# Designing a minibinder against a DUF4919 domain protein

How can a small helical protein cover an oily surface while also satisfying the charges around it? That is the problem posed by this site on a DUF4919 domain-containing protein from Hymenobacteraceae. All structures and effects here come from computation, not from experiment.

Target: MKRLFFFALLLGLGLSGAFAQTISNVDLTKVYSGIADEASPFFYPPLLERYKAHDSSLTVFDYHYLYYGYTKQDGYNPYARGEGEKVAMQMVDEGKLEEARLVLLTEFEENPFNMNVIFRLGSLADMQQKPAEARQWLLKFDGLLRTILQSGDGQSEETALVVIAPQDEYPIMGVLGLETTGQGLVKNKYDVQKLKTPNEMESEKLYFNIEMPFGHMARTFTQKIVKAESRPKPVKAKKMRGTAGN

Starting binder: MIDEEEIEEKAERRAERYGEYLAPDDGDDSGQSGAARRALIIFFARVLKLLLEDLLSSSRSRDRR

Predicted structure:
Amino acid sequence: MKRLFFFALLLGLGLSGAFAQTISNVDLTKVYSGIADEASPFFYPPLLERYKAHDSSLTVFDYHYLYYGYTKQDGYNPYARGEGEKVAMQMVDEGKLEEARLVLLTEFEENPFNMNVIFRLGSLADMQQKPAEARQWLLKFDGLLRTILQSGDGQSEETALVVIAPQDEYPIMGVLGLETTGQGLVKNKYDVQKLKTPNEMESEKLYFNIEMPFGHMARTFTQKIVKAESRPKPVKAKKMRGTAGN
Amino acid sequence: MIDEEEIEEKAERRAERYGEYLAPDDGDDSGQSGAARRALIIFFARVLKLLLEDLLSSSRSRDRR
């Protein structure tokens, strides 16, 4: 009796652990339902306001709904490369720290989940000797990192790390101590980073699921074609509309 | 058995790589450009210490069988 219970408990724990570790942990149906429901603790407008206000009580579940739920929001543009980041970097080099901060805050308002912008704001707050603000940015960056790291192990397509923007792959590789030597798109779903070897994962590849940003790029490209075909006038100057990278 | 000195060395190397990614080295470590790059590296090291402390704590728990 006792040995049978003990064996059943060990087997149950082993099966649960192995099962959870081999599947990417993002259910967009659940996320999109939770952020749309005004009665849900994950209703997006107030949750996003808590995030923007540097609410330190946000949980790993709040960050999960925030990050992946952003793909449903009107401002979601996963390929918008921050012209403001380049300008802010130049301003920092010129000693114009508060001006750089204001530029980066504008970028943050346009995309509150841009991990590079969040990181730069945190580092800049340290340079400006604002330790409380630096900690607020640190916790936000950490929350987003953990959200992505909990989504998979990056070792296969089925357990790929799930990102809402390809630029988020680079802070993840930075944390894992991995250096990319190239990348390839697989099945229009996965960005497979080729890794310098030897490395600590003992792996030549790291898998990112980019279905959300790739799907957005495809829809945006289709919309541009439809607009160009229906325009009564020739196209003037090209607008900056999240240009697709190579 | 985890070597804490090795963990700190890994964190420092990773921070240097990520700092280079965000502010590519132009060979000038003096002035505002060098200070900005050093600030990026220091900030990333704080991130890594938070993450690696969790990993280290989990490993110590397993060793206490």

Each candidate is compared with the baseline, the best design so far.

## Y18L and L51W

True or false: Y18L with L51W costs the binder some predicted binding.

Prediction: True, binding is lost. In the baseline, binder Tyr18 hydrogen-bonds to the target's Asn116 and lies against Phe119, Phe141 and Pro171. Binder Leu51 touches the target's Arg146 and Val175. Leucine lacks tyrosine's ring and hydroxyl, and tryptophan needs more room, but this candidate cannot be placed reliably, so its contacts are unknown.

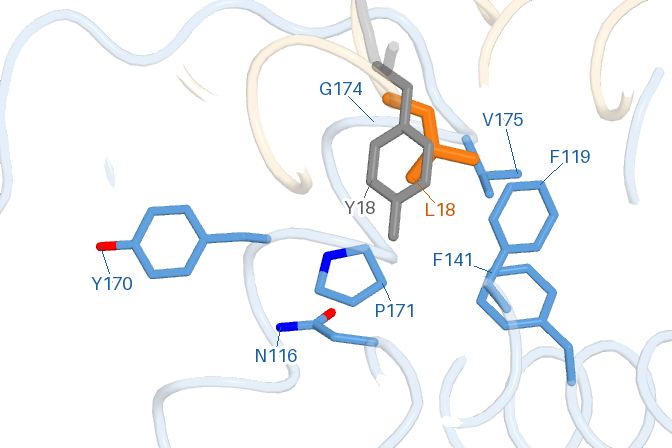
Y18L near target Asn116, Phe119 and Pro171, with the old side chain gray, the new one orange and target residues blue. Here and below, any dashes link polar atoms that lie close in one sampled model; the description keeps to bonds found in a majority of the models.

## A39N and R46Y

Is A39N with R46Y harmful or helpful to the complex?

Prediction: Harmful. Binder Ala39 sits against the target's Ser123 and Met127, while binder Arg46 forms a salt bridge with target Asp126. Tyrosine cannot supply that positive charge, and asparagine may crowd the alanine's spot. No dependable pose emerges to check either idea.

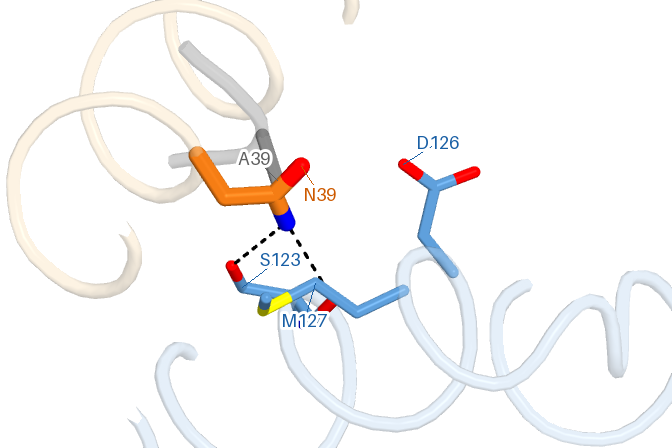
A39N beside target Ser123, Asp126 and Met127.

## Y18V and L40Y

Does Y18V with L40Y give a stronger or a weaker predicted binder?

Prediction: A much weaker one, with an uncertain pose. Binder Tyr18 and Leu40 both cover the target's Phe119. Shrinking one and enlarging the other plausibly spoils the fit around that ring.

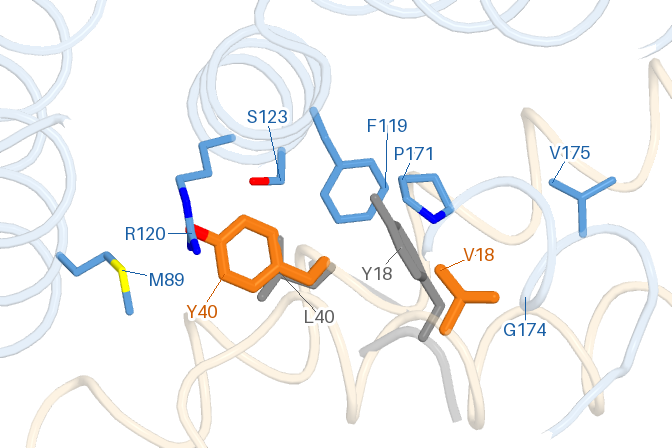
Y18V and L40Y around target Phe119, Ser123 and Pro171.

## L22Y and R46H

Only gains in predicted binding are worth pursuing. Does L22Y with R46H qualify?

Prediction: It doesn't; binding drops sharply. Binder Leu22 rests against the target's Asn116, Phe119 and Arg120. Tyrosine brings bulk and a hydroxyl there, while the shorter, mostly neutral histidine is a poor substitute for Arg46 opposite target Asp126. The new contacts remain unresolved.

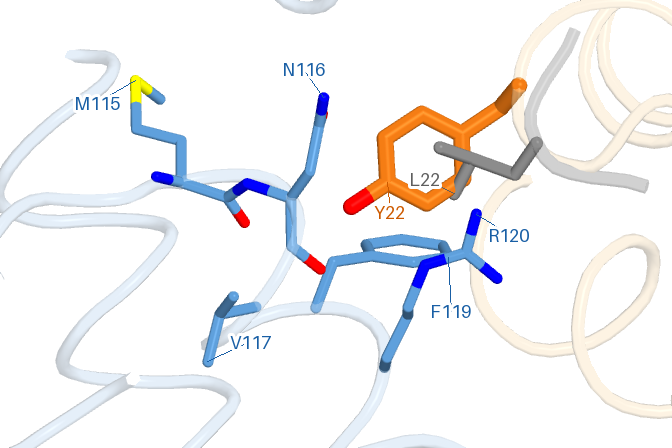
L22Y, laid onto the baseline's pose, near target Asn116, Phe119 and Arg120.

## Y18L and A39V

Does Y18L with A39V hurt predicted binding?

Prediction: Yes, badly, and no trustworthy pose results. The binder again gives up the Tyr18 ring, and now puts a branched side chain where Ala39 closely approaches the target's Ser123. Either change could be responsible.

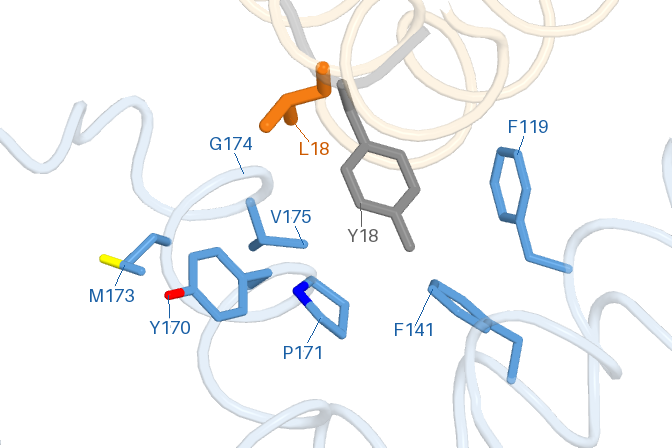
Y18L, laid onto the baseline's pose, near target Phe119, Phe141 and Pro171.

## K10T, Y18N and R46Y

Do K10T, Y18N and R46Y together improve predicted binding?

Prediction: No, it is far worse. The binder loses the charges that pair Lys10 with target Glu200 and Arg46 with target Asp126. Small, polar asparagine also seems ill suited to the nonpolar patch under binder Tyr18. The pose is too uncertain to say more.

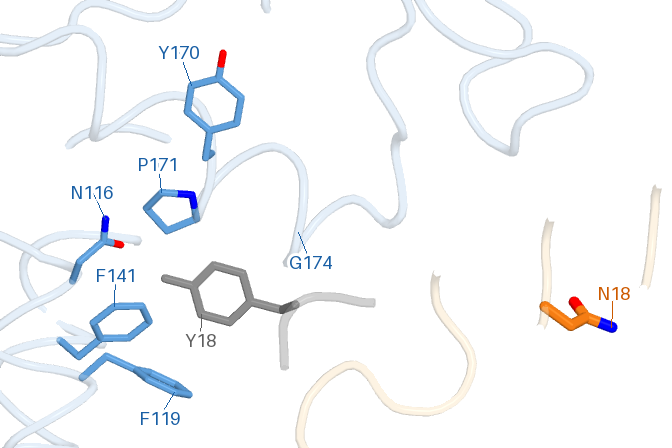
Y18N, laid onto the baseline's pose, near target Asn116, Phe119 and Phe141.

## Y21R, A36F and V47A

True or false: combining Y21R, A36F and V47A costs predicted binding.

Prediction: False; it gains binding. Binder Ala36 only grazes the target, whereas Phe36 reaches across the target's Met89, Val92, Arg120, Ser123, Leu124 and Met127. Binder Arg21 keeps the tyrosine's contact with target Tyr170, and Ala47 keeps target Phe141 but lets go of Leu138. Filling unused nonpolar space at position 36 is a plausible explanation, though no candidate isolates it. All three mutations enter the baseline.

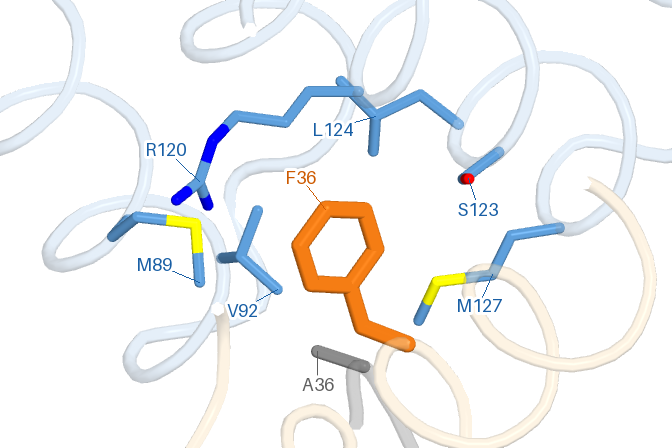
A36F among target Met89, Val92, Leu124 and Met127.

## R14H, L22A and L40F

Are R14H, L22A and L40F together harmful or helpful?

Prediction: Very harmful, leaving no credible pose. Binder Arg14 hydrogen-bonds to the backbone of the target's Leu10 and Val175 and pairs with Glu200, a reach histidine lacks. Beside target Phe119, the binder also loses bulk at position 22 and gains a rigid ring at 40.

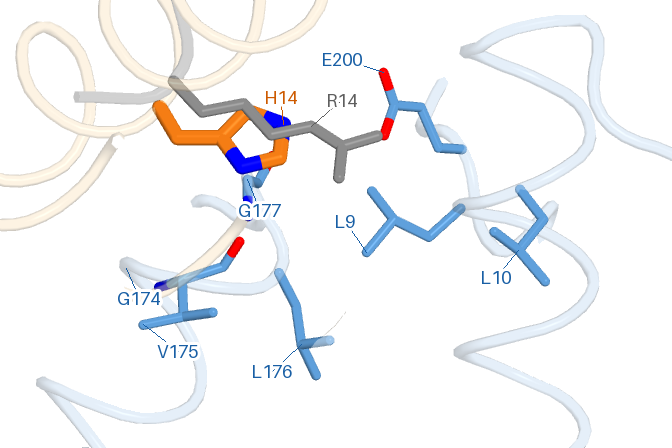
R14H near target Leu10, Val175 and Glu200.

## R14K, A39K and R46A

With R14K, A39K and R46A, is the predicted binder stronger or weaker?

Prediction: Much weaker. Lysine preserves the charge of binder Arg14 but not its forked hydrogen-bonding group. Binder Ala46 cannot pair with target Asp126, and Lys39 may be too large beside target Ser123. Without a reliable pose, these remain inferences.

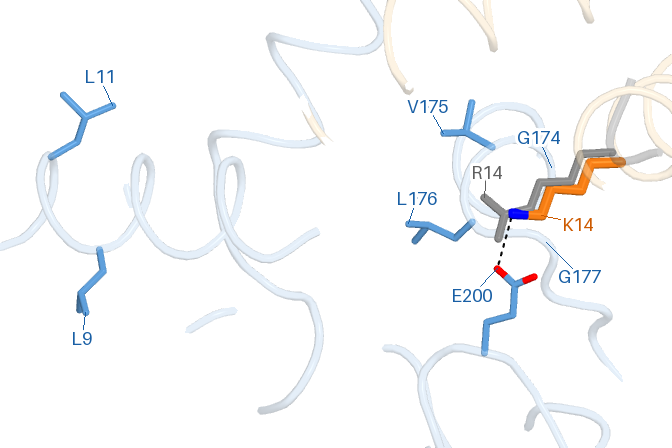
R14K near target Val175, Gly177 and Glu200.

## R14W, Q32M and L50W

Does the combination R14W, Q32M and L50W qualify as a predicted improvement?

Prediction: It doesn't; binding falls steeply and the pose is unresolved. Tryptophan removes the charge that binder Arg14 offers target Glu200. Another replaces binder Leu50, perhaps crowding the target's Leu138 and Asp142. Binder Gln32, next to target Gly95 and Met127, loses its polar tip.

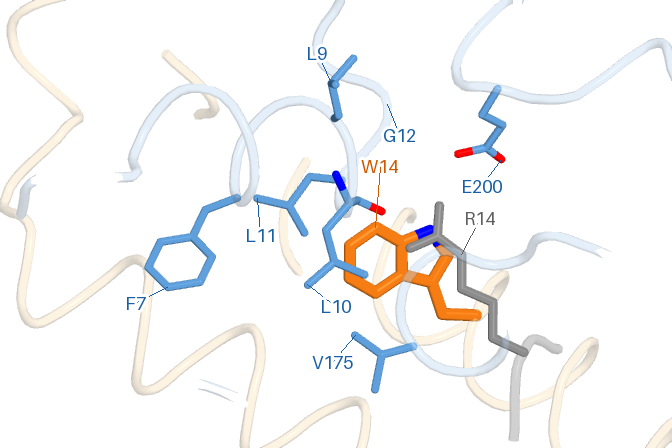
R14W, laid onto the baseline's pose, near target Leu10, Val175 and Glu200.

## G27D and L40M

Does G27D with L40M hurt predicted binding?

Prediction: No, it helps greatly. Binder Met40 keeps the leucine's contacts with target Phe119 and Ser123 but drops Arg120, which binder Leu22 now touches. Binder Pro24 gains target Met89. Loop position 27 has no lasting target contact before or after. Flexible methionine may let its neighbors settle, or aspartate may restrict the loop, but the contacts do not explain so large a gain. Both mutations are carried forward.

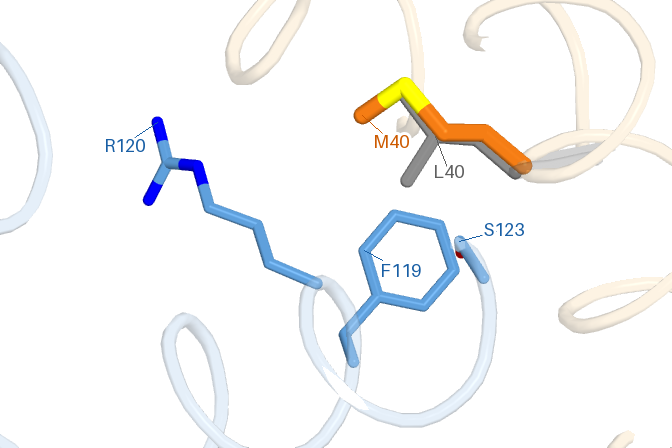
L40M beside target Phe119, Arg120 and Ser123.

## L22F and G31N

Does L22F with G31N make predicted binding better?

Prediction: No, it is worse. Binder Leu22 touches the target's Asn116, Phe119 and Arg120, while Phe22 retains only Phe119. The hydrogen bond from binder Tyr18 to target Asn116 also disappears. Binder position 31 stays clear of the target, although replacing glycine could strain its loop.

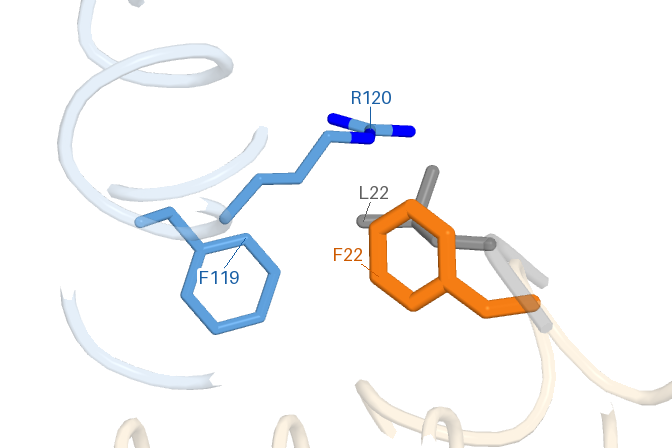
L22F near target Phe119 and Arg120, with the old binder laid onto the new pose.

## I2F and F44W

True or false: I2F with F44W costs predicted binding.

Prediction: True. Binder Trp44 keeps the phenylalanine's contacts with target Phe119, Phe141, Gly174 and Val175, and adds Pro171. However, binder position 2 loses target Phe7, and binder Leu52 loses target Leu10. A larger ring can touch more without the whole design improving.

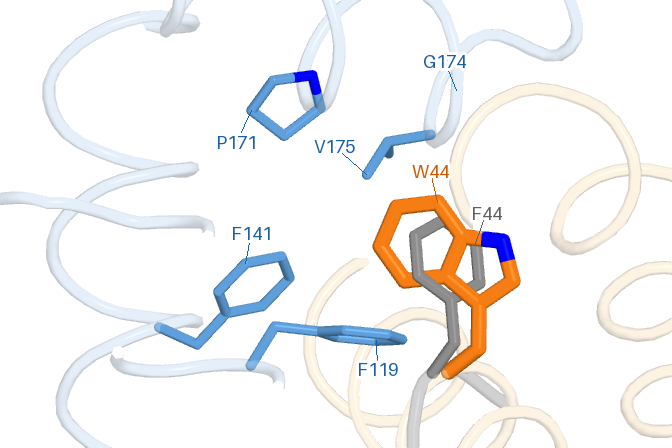
F44W among target Phe119, Phe141, Pro171 and Val175.

## I7M and D26P

Is I7M with D26P harmful or helpful?

Prediction: Harmful. Proline removes a likely repulsion between binder Asp26 and target Asp93, yet nearby binder Pro24 slips away from the target's Met89 and Val92. Binder position 7 makes no persistent contact in either form. Proline may reshape the loop unfavorably, but the contacts leave the cause open.

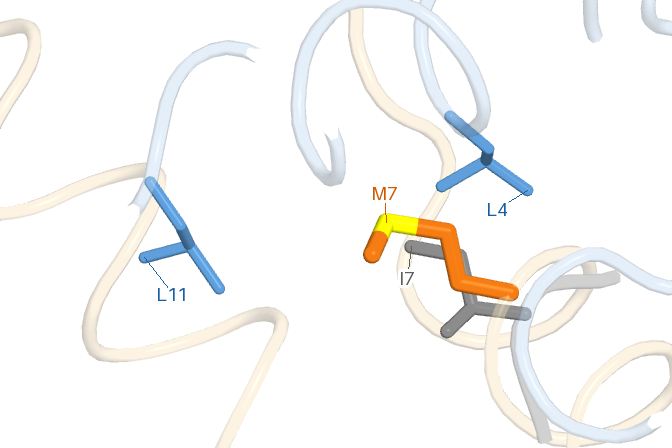
I7M near target Leu4 and Leu11.

## I42M and F43L

Does I42M with F43L yield a stronger or a weaker predicted binder?

Prediction: A far weaker one. Binder Phe43 lies among the target's Phe119, Gly122, Trp137, Leu138 and Phe141. Leu43 picks up target Ser123 but no longer reaches Trp137 or Phe141, suggesting that this pocket needs the ring. Binder position 42 loses only a faint contact with target Asp126.

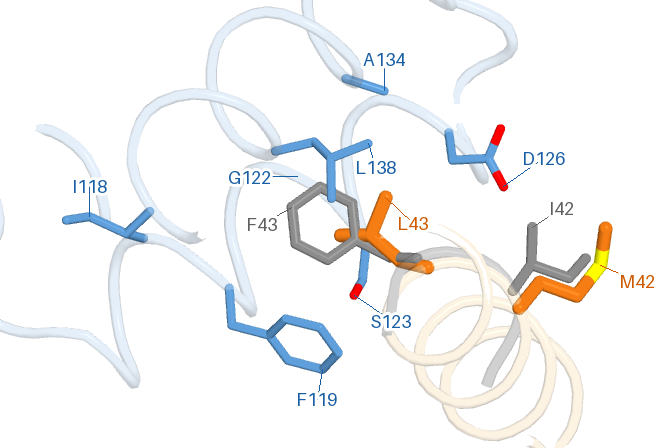
F43L and I42M near target Phe119, Gly122, Asp126 and Leu138.

## K10I, R21H and A39S

If only predicted gains count, do K10I, R21H and A39S together qualify?

Prediction: They don't; binding is about flat. Binder Ser39 stays against the target's Ser123 and adds hydrogen bonds to Asp126 and the Met127 backbone. Binder Ile10 forfeits the salt bridge to target Glu200, while position 21 trades a marginal contact with target Tyr170 for one with Arg120. Gains and losses may cancel, and the baseline stands.

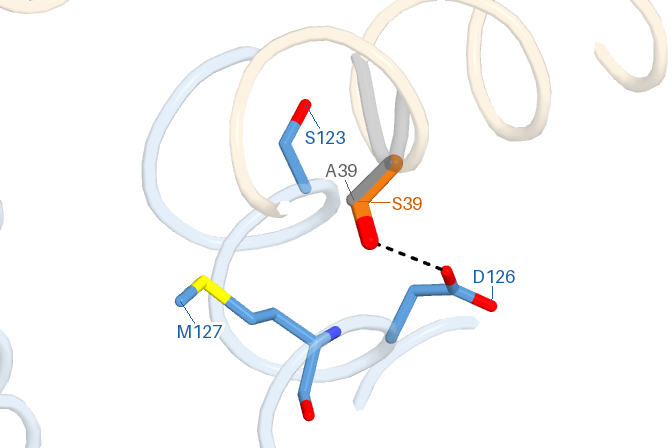
A39S beside target Ser123, Asp126 and Met127.

## L22F and L48T

Does L22F with L48T hurt predicted binding?

Prediction: No, it helps. Binder Thr48 settles against the target's Val175, which Leu48 only brushes. The pose shifts, bringing binder Gln32 to target Val92, Phe43 to target Ser123 and Phe44 to target Pro171. Binder Phe22 again touches only target Phe119, and the Tyr18 hydrogen bond again goes. Since L22F fares worse alongside G31N, its effect cannot be read separately from its partner's. The shorter threonine may allow closer seating. Both mutations join the baseline.

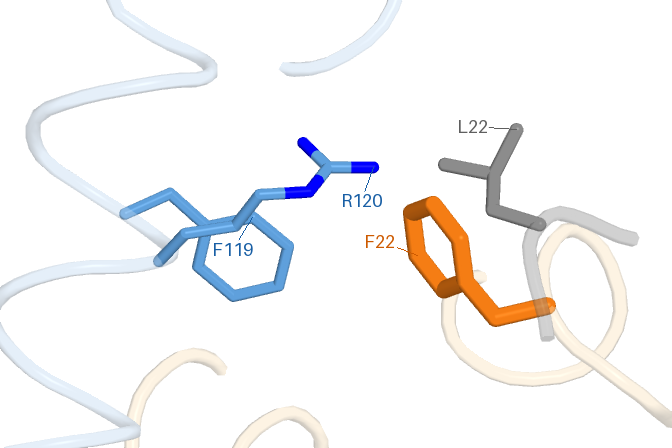
L22F near target Phe119 and Arg120, with the old binder laid onto the new pose.

## E20G and S30I

Does E20G with S30I improve predicted binding?

Prediction: No, it is worse. Binder Glu20 has no stable target contact, and Gly20 merely skims the target's Phe119 and Arg120. Binder position 30 stays unengaged. The pose shifts, and despite gains elsewhere, binder Arg21 loses target Tyr170 and Gln32 loses target Val92 and Gly95. Glycine may loosen the first helix.

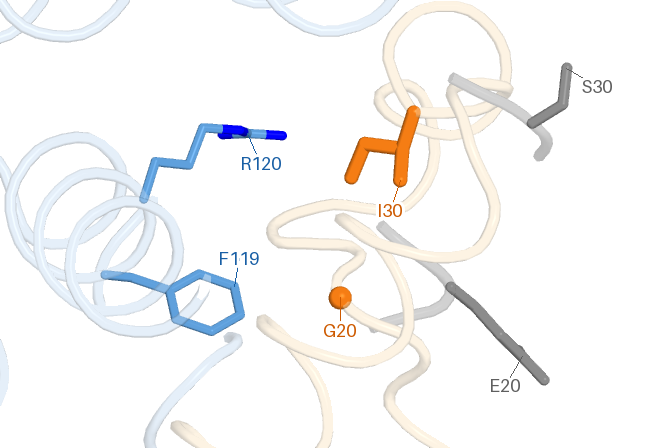
S30I and E20G with target Phe119 and Arg120, the old binder laid onto the new pose.

## What this target wants from a binder

The best design carries Y21R, L22F, G27D, A36F, L40M, V47A and L48T. Its predicted binding is far better than the starting binder's, and its interface is modelled with confidence.

Final binder: MIDEEEIEEKAERRAERYGERFAPDDDDDSGQSGAFRRAMIIFFARATKLLLEDLLSSSRSRDRR

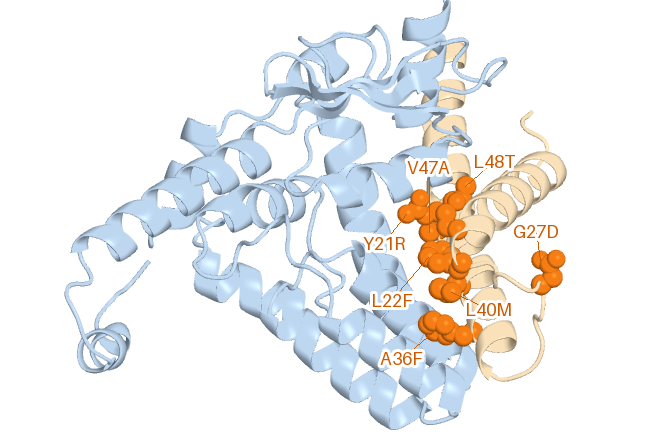
The final complex, with the target pale blue, the binder pale orange and side chains that differ from the start as orange spheres.

The predictions favor an aromatic core. Binder Tyr18, Phe43 and Phe44 surround the target's Phe119, with Phe22 and flexible Met40 alongside, while binder Phe36 covers the patch around target Met89, Val92 and Leu124. Small side chains appear to suit binder positions 39, 47 and 48, and Leu50 and Leu51 extend the nonpolar contact toward target Leu138 and Val175.

Around that core, the predictions favor complementary charges: binder Arg14 opposite target Glu200 and binder Arg46 opposite target Asp126. Binder Asp54 also pairs with target Arg146, though it is never varied. The Lys10 salt bridge looks more negotiable.

The computed outcomes argue against replacing binder Arg14 or Arg46, removing the rings at 18 or 43, putting a ring at 40, or going beyond serine's size at 39. Because every candidate combines mutations, each of these preferences is an inference.